Researcher: The target is a NUDIX domain-containing protein from Rhodobacterales, or possibly one domain of it: MIYKACPVALHPDGAPRRVPVFEHPLAGLQLVKGTVRAGEDPTRAAARELFEESGLETRAAIPLGQSDGIVAGERWHFALCRIAPPVRERWQHHCADDGGHLFKFHWIALDEPSDLPAPFDAALAQMRALL

The starting design is a 67-residue minibinder: MSEAARYARDTLEQLFPPSSEPPLSFNPEDYTPEEREILELINKYRAGHSQEEALDYLELFRIALEK

A model of the two together, with the target as the first chain:
Amino acid sequence: MIYKACPVALHPDGAPRRVPVFEHPLAGLQLVKGTVRAGEDPTRAAARELFEESGLETRAAIPLGQSDGIVAGERWHFALCRIAPPVRERWQHHCADDGGHLFKFHWIALDEPSDLPAPFDAALAQMRALL
Amino acid sequence: MSEAARYARDTLEQLFPPSSEPPLSFNPEDYTPEEREILELINKYRAGHSQEEALDYLELFRIALEK
Repeated sequence: MIYKACPVALHPDGAPRRVPVFEHPLAGLQLVKGTVRAGEDPTRAAARELFEESGLETRAAIPLGQSDGIVAGERWHFALCRIAPPVRERWQHHCADDGGHLFKFHWIALDEPSDLPAPFDAALAQMRALL
Repeated sequence: MSEAARYARDTLEQLFPPSSEPPLSFNPEDYTPEEREILELINKYRAGHSQEEALDYLELFRIALEK
């Protein structure tokens, strides 16, 4: 079983509810997620991955729930992450993972249809179900 | 204790040990009875938390419990 953490980082403006996505140069639109390290708390892992991939700093986070239905063989932990204002509407962040990539971030409405490919469309649906 | 307060207690117990820090002060007129219960729990389990951080947790619980 592989454990993944997926931060639900809501835009501080409140409504509509928005979460960050990024454009991967090779894979298209993605949500932030990453592997939970051995012995690491999944809520802390979600905040850590959010910072590493996006540069967003988490002021507070709580667990929301988990799902085994996103990717076969994986358990995804979702954590609600409070982001400190001010935030940018679009930004770029250099992520050192996988040899280093420039991720281009923007916000999408949580409750609207999205262009996210599998498995991130399923992850977004799970975020809606947990909130 | 309300269902909302029970959820907040269970969550905070997992995240933090009980705190010996002096409690933060909040104007009770600014909050609903349910929010006041949650703030009491946030106070009980905070260690090194600021007033700003406590309100961040209140907002998180408000979001998670909204139906």

Where do they meet?

Modeller: Mainly along the target's strands, at R59 to P63 and L80 to R82. The binder's third helix sets Y57, L60, F61 and I63 against a hydrophobic patch that includes target I62 and L80. Beside it, binder E52 forms a salt bridge with target R59, and D56 bridges to R59 and R82. From the first helix, T11 and L15 rest on target I62 and P63. All structures and binding effects here are computed estimates, and only experiments could confirm them.

Researcher: Is the D56L/Y57F variant predicted to be a stronger binder?

Modeller: No, it's predicted to be weaker. Leucine at 56 still touches target R59 and R82 but cannot pair with their charges, and a new bridge from binder E59 to R82 apparently doesn't compensate. F57 keeps the tyrosine's contacts with target A60 and I62, so the lost charge is the likelier cause.

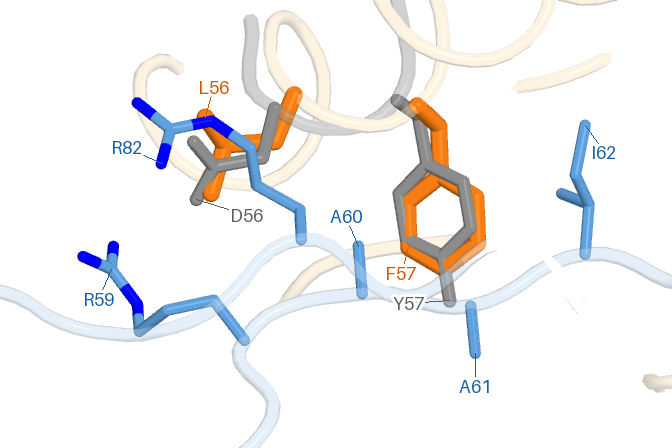
D56L/Y57F near target R59, I62 and R82, with old side chains in gray, new ones in orange and target residues in blue. In every panel, a dashed line is a polar contact in that particular model; only those that persist from model to model count as bonds in the text.

Researcher: Tell me whether L15Q/L24F leaves predicted binding better or worse than the starting design's.

Modeller: Better, so this becomes the parent sequence. Glutamine at 15 gives up the leucine's contact with target I62, stays against P63 and hydrogen-bonds to the backbone of A61, a bond leucine's side chain cannot make. Binder K67 also gains a hydrogen bond to the target's L130 backbone and touches L131. Loop residue 24 has no lasting target contact either way, though its contribution can't be excluded.

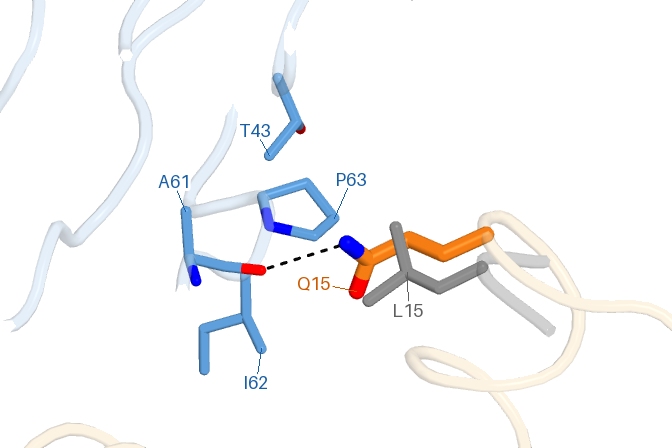
L15Q beside target A61, I62 and P63.

Researcher: Is Q15L/H49Q expected to bind the target worse?

Modeller: Yes, far worse, and the prediction settles on no reliable arrangement. Restoring leucine removes the amide that bonded to target A61, while H49 is a loop residue without persistent target contact. The starting design also has L15 and does dock, so that lost bond seems an incomplete explanation.

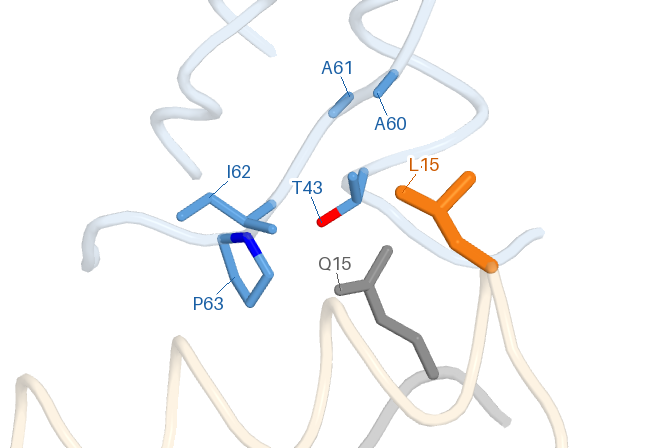
Q15L, with the variant laid onto the earlier design's pose, near target A61, I62 and P63.

Researcher: Is A64V/E66K a stronger binder in the model?

Modeller: Yes, it's modelled as stronger and becomes the parent sequence. The contacts don't show why. Valine at 64, in the third helix, only grazes target I62, L64 and L80, as alanine did. Loop position 66 makes no steady contact in either design, and binder K67 loses its hydrogen bond to target L130.

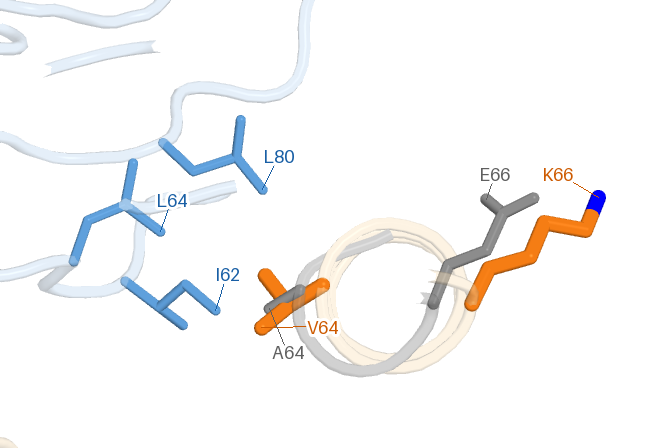
A64V/E66K, with target I62, L64 and L80.

Researcher: Does T11I/Q15D leave predicted binding better or worse than the parent sequence's?

Modeller: Worse. Isoleucine at 11 meets target I62 and P63 just as threonine did. Aspartate at 15 loses the glutamine's contact with P63 and puts a negative charge near target D41. Repulsion between those acids is a plausible cause.

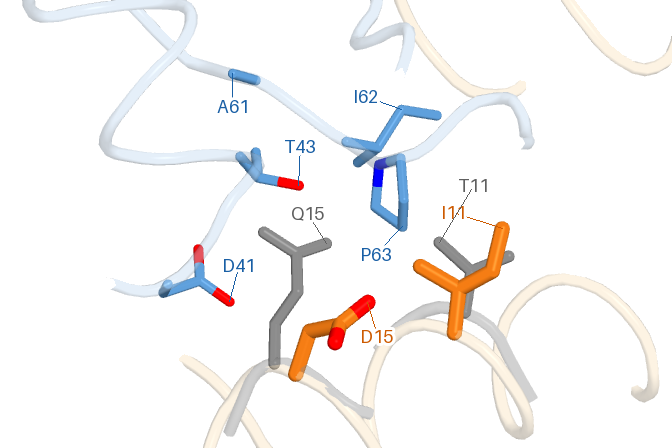
T11I/Q15D near target D41, I62 and P63.

Researcher: Is Q15F/E59R going to bind worse, by prediction?

Modeller: Yes, far worse. F15 keeps the contact with target P63, reaches D41 and T43, and makes a backbone hydrogen bond with R44, though its ring sits in partly polar surroundings. In the third helix, binder E59 lay against target R82, and arginine there brings two positive charges together. Either mutation could be costly, and the extra contacts don't rescue the design.

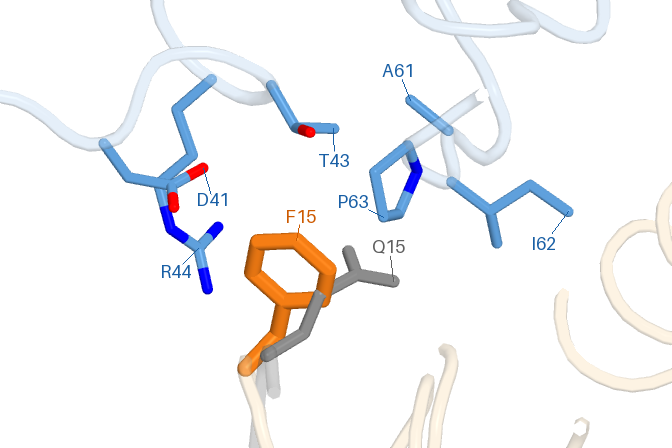
Q15F among target D41, T43, R44 and P63.

Researcher: Is the E53D/K67E variant computed to be a stronger binder?

Modeller: No, it's computed to be far weaker. Position 53, in the third helix, only brushes target R59 with either acid. At the binder's last residue, glutamate reverses the charge and loses the lysine's contact with target L131. These small contact changes don't account for so large a drop.

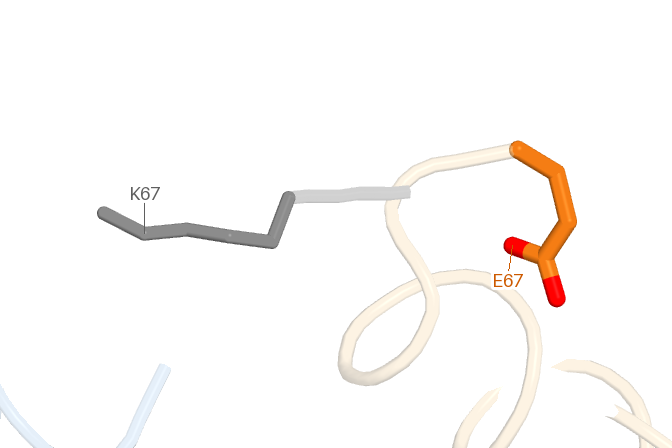
K67E, with the old binder laid onto the new pose and no target residue close enough to draw.

Researcher: Tell me whether E52L/E59S is expected to bind better or worse than the parent sequence.

Modeller: Worse. L52 still lies against target R59 but cannot form the glutamate's salt bridge. The short serine at 59 hardly reaches target R82. Both mutations take an acid from beside an arginine, which probably weakens the attraction.

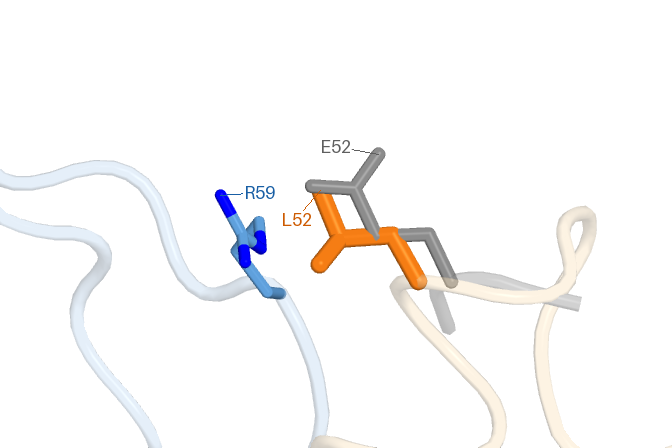
E52L beside target R59.

Researcher: Is Q15R/E53R predicted to bind the target worse?

Modeller: Yes, worse. R15 looks well accommodated: it forms a salt bridge with target D41, touches T43 as well as P63, and hydrogen-bonds to the A61 backbone. But binder R53 now presses against target R59, which the glutamate only skimmed. That repulsion may outweigh any gain at 15, although the paired mutations leave R15's own effect unknown.

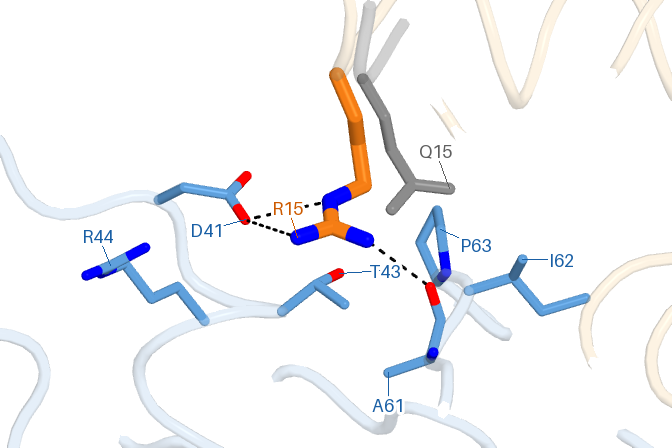
Q15R with target D41, T43, A61 and P63.

Researcher: Is E53L/D56F a stronger binder in the predictions?

Modeller: No, it comes out far weaker. F56 spreads across target R59, R82 and A84 but forfeits the aspartate's salt bridges. L53 makes only glancing contact with target R59 and A60, and binder E52 no longer lies snugly against R59. Added hydrophobic surface appears to be a poor substitute for charge here.

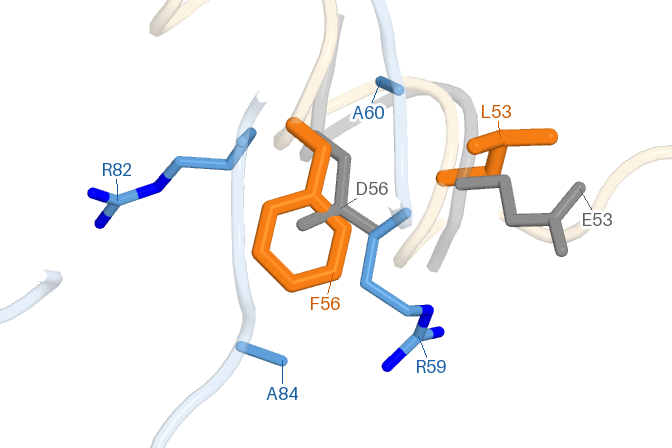
E53L/D56F near target R59, A60, R82 and A84.

Researcher: With Y57F/L60F, is modelled binding better or worse than the parent sequence's?

Modeller: Far worse, with no dependable placement on the target. In the parent sequence, Y57 covers target A60 and I62, and L60 nestles among A60, A61, I62, L80 and R82. A rigid phenyl ring may be too bulky for that central spot, but the missing hydroxyl at 57 could matter too.

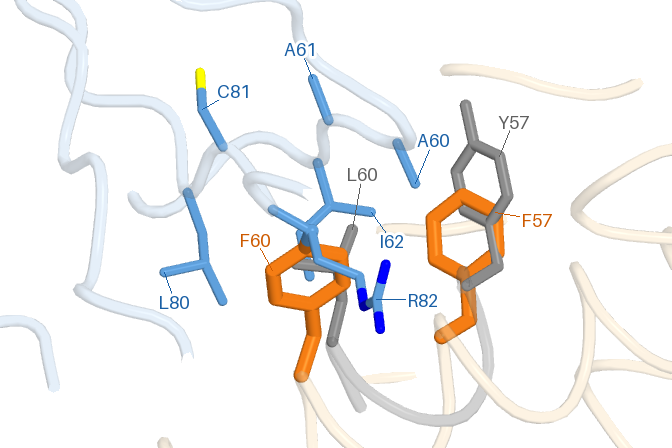
Y57F/L60F with target A60, A61, I62, L80 and R82.

Researcher: Is E52Y/F61M expected to bind worse?

Modeller: Yes, far worse. Tyrosine at 52 loses the salt bridge to target R59 and finds no lasting contact to replace it. M61 still touches target I62, though a flexible chain may support the interface less well than the ring did. As with E52L, the setback accompanies removal of the acid.

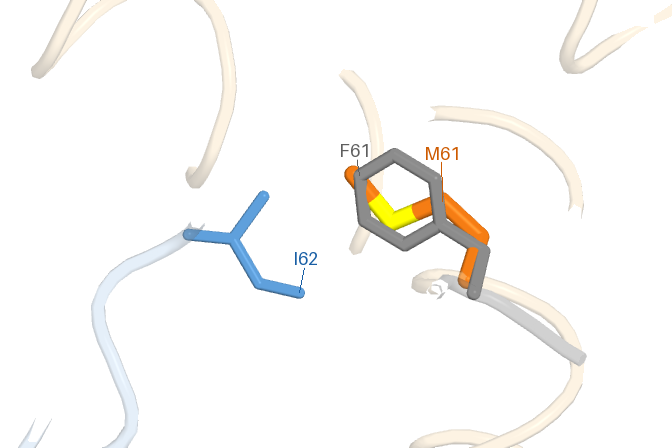
F61M against target I62.

Researcher: Is the D56S/L60R variant predicted to be stronger?

Modeller: No, far weaker, and its position on the target is uncertain. Serine removes the charge that paired with target R59 and R82. Arginine at 60 would put a positive charge where leucine meets the hydrophobic patch, close to R82. Both look unfavorable, though there is no trustworthy structure to check.

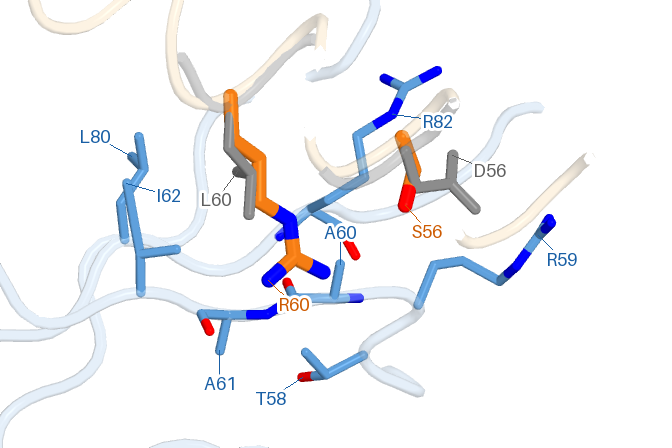
D56S/L60R, with the variant laid onto the earlier design's pose, near target R59, I62, L80 and R82.

Researcher: Tell me whether D56N/E59L leaves computed binding better or worse.

Modeller: Far worse. Asparagine is about the size of aspartate and hydrogen-bonds to target R82, but the salt bridges are gone. L59 touches R82 without the glutamate's charge. Binder E52 also loses its bridge to target R59, and Q15 its contact with P63. This suggests the arginines need charged partners, beyond a matching shape.

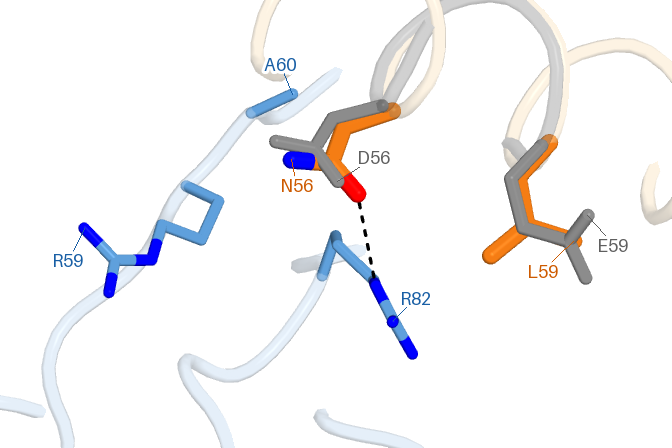
D56N/E59L beside target R59 and R82.

Researcher: Is P17K/K67L going to bind worse in the model?

Modeller: No, it's modelled as better, and it becomes the parent sequence. Loop position 17 has no sustained target contact with either residue, and leucine at 67 loses the lysine's contact with target L131. The contacts don't explain the gain. They do suggest that losing this same contact isn't enough to explain the E53D/K67E result.

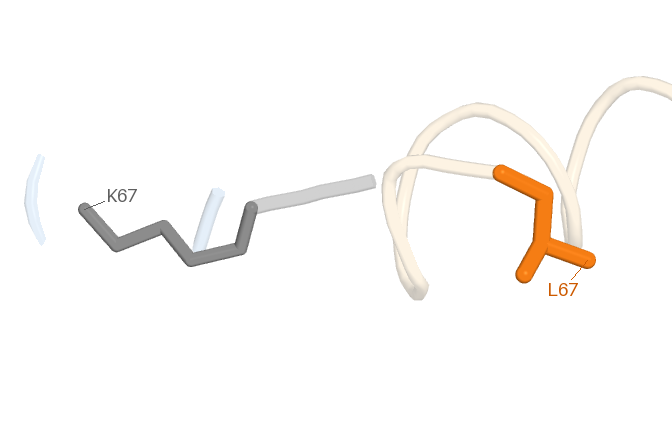
K67L, with the old binder laid onto the new pose and no target residue near enough to show.

Researcher: Is D56E/L60I expected to be a stronger binder?

Modeller: No, weaker. The longer E56 keeps a salt bridge to target R82 but loses the one to R59. I60 touches the same target residues as leucine, with its branch nearer the backbone. Binder Q15 trades its hydrogen bond to target A61 for contact with T43, and I63 loses target L80. Even conservative mutations here seem to disturb the fit.

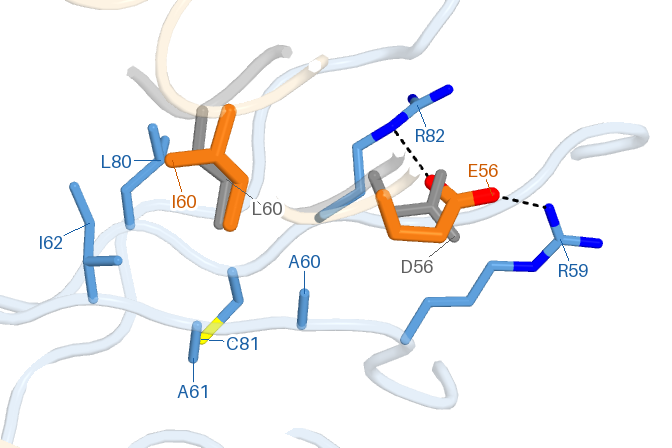
D56E/L60I with target R59, A61, I62, L80 and R82.

Researcher: Does Y7W/E53D leave predicted binding better or worse than the parent sequence's?

Modeller: Worse. In the first helix, tryptophan at 7 settles against target I62, whereas tyrosine only brushed P63. The shorter D53 loses the glutamate's faint contact with target R59. Both designs with E53D fall back, which casts suspicion on it, but neither isolates it.

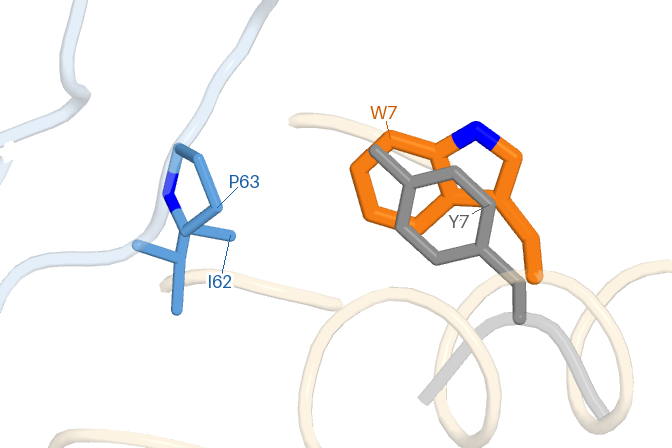
Y7W beside target I62 and P63.

Researcher: Which design is best overall?

Modeller: The one carrying L15Q/P17K/L24F/A64V/E66K/K67L, which is predicted to bind far better than the starting design: MSEAARYARDTLEQQFKPSSEPPFSFNPEDYTPEEREILELINKYRAGHSQEEALDYLELFRIVLKL

Its interface is modelled with confidence. The third helix keeps its starting contacts, Q15 hydrogen-bonds to the target's A61 backbone, binder Q14 touches target P63, and K66 hydrogen-bonds to the backbone of target L131.

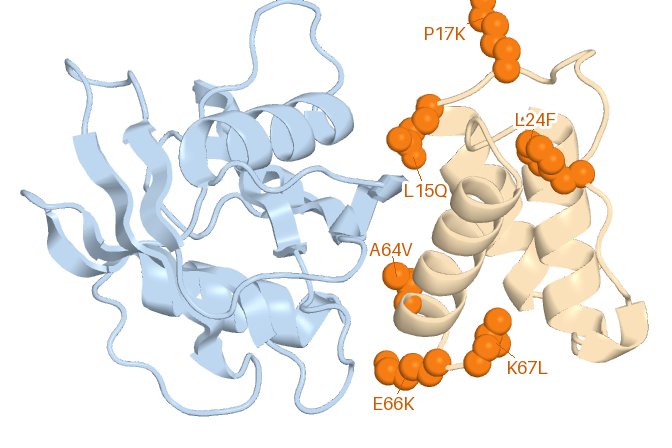
The final complex, with the target in pale blue, the binder in pale orange and side chains that differ from the start as orange spheres.

Researcher: What does this target want from a binder?

Modeller: The predictions favor a closely fitted hydrophobic face with acids beside it. Leucine at binder position 60, flanked by Y57, F61 and I63, covers the patch around target I62 and L80. Aspartate at 56 and glutamate at 52 pair with the target's arginines, R59 and R82, with binder E59 alongside. At 15 they favor glutamine, which can touch target P63 and bond to the A61 backbone.

They disfavor removing those acids, placing positive charges beside the arginines or an acid near target D41, and changing the size or shape of L60. Every mutation comes paired with another, so these preferences are inferences, and some predicted gains arise at the margins of the interface or in loops, where contacts don't explain them.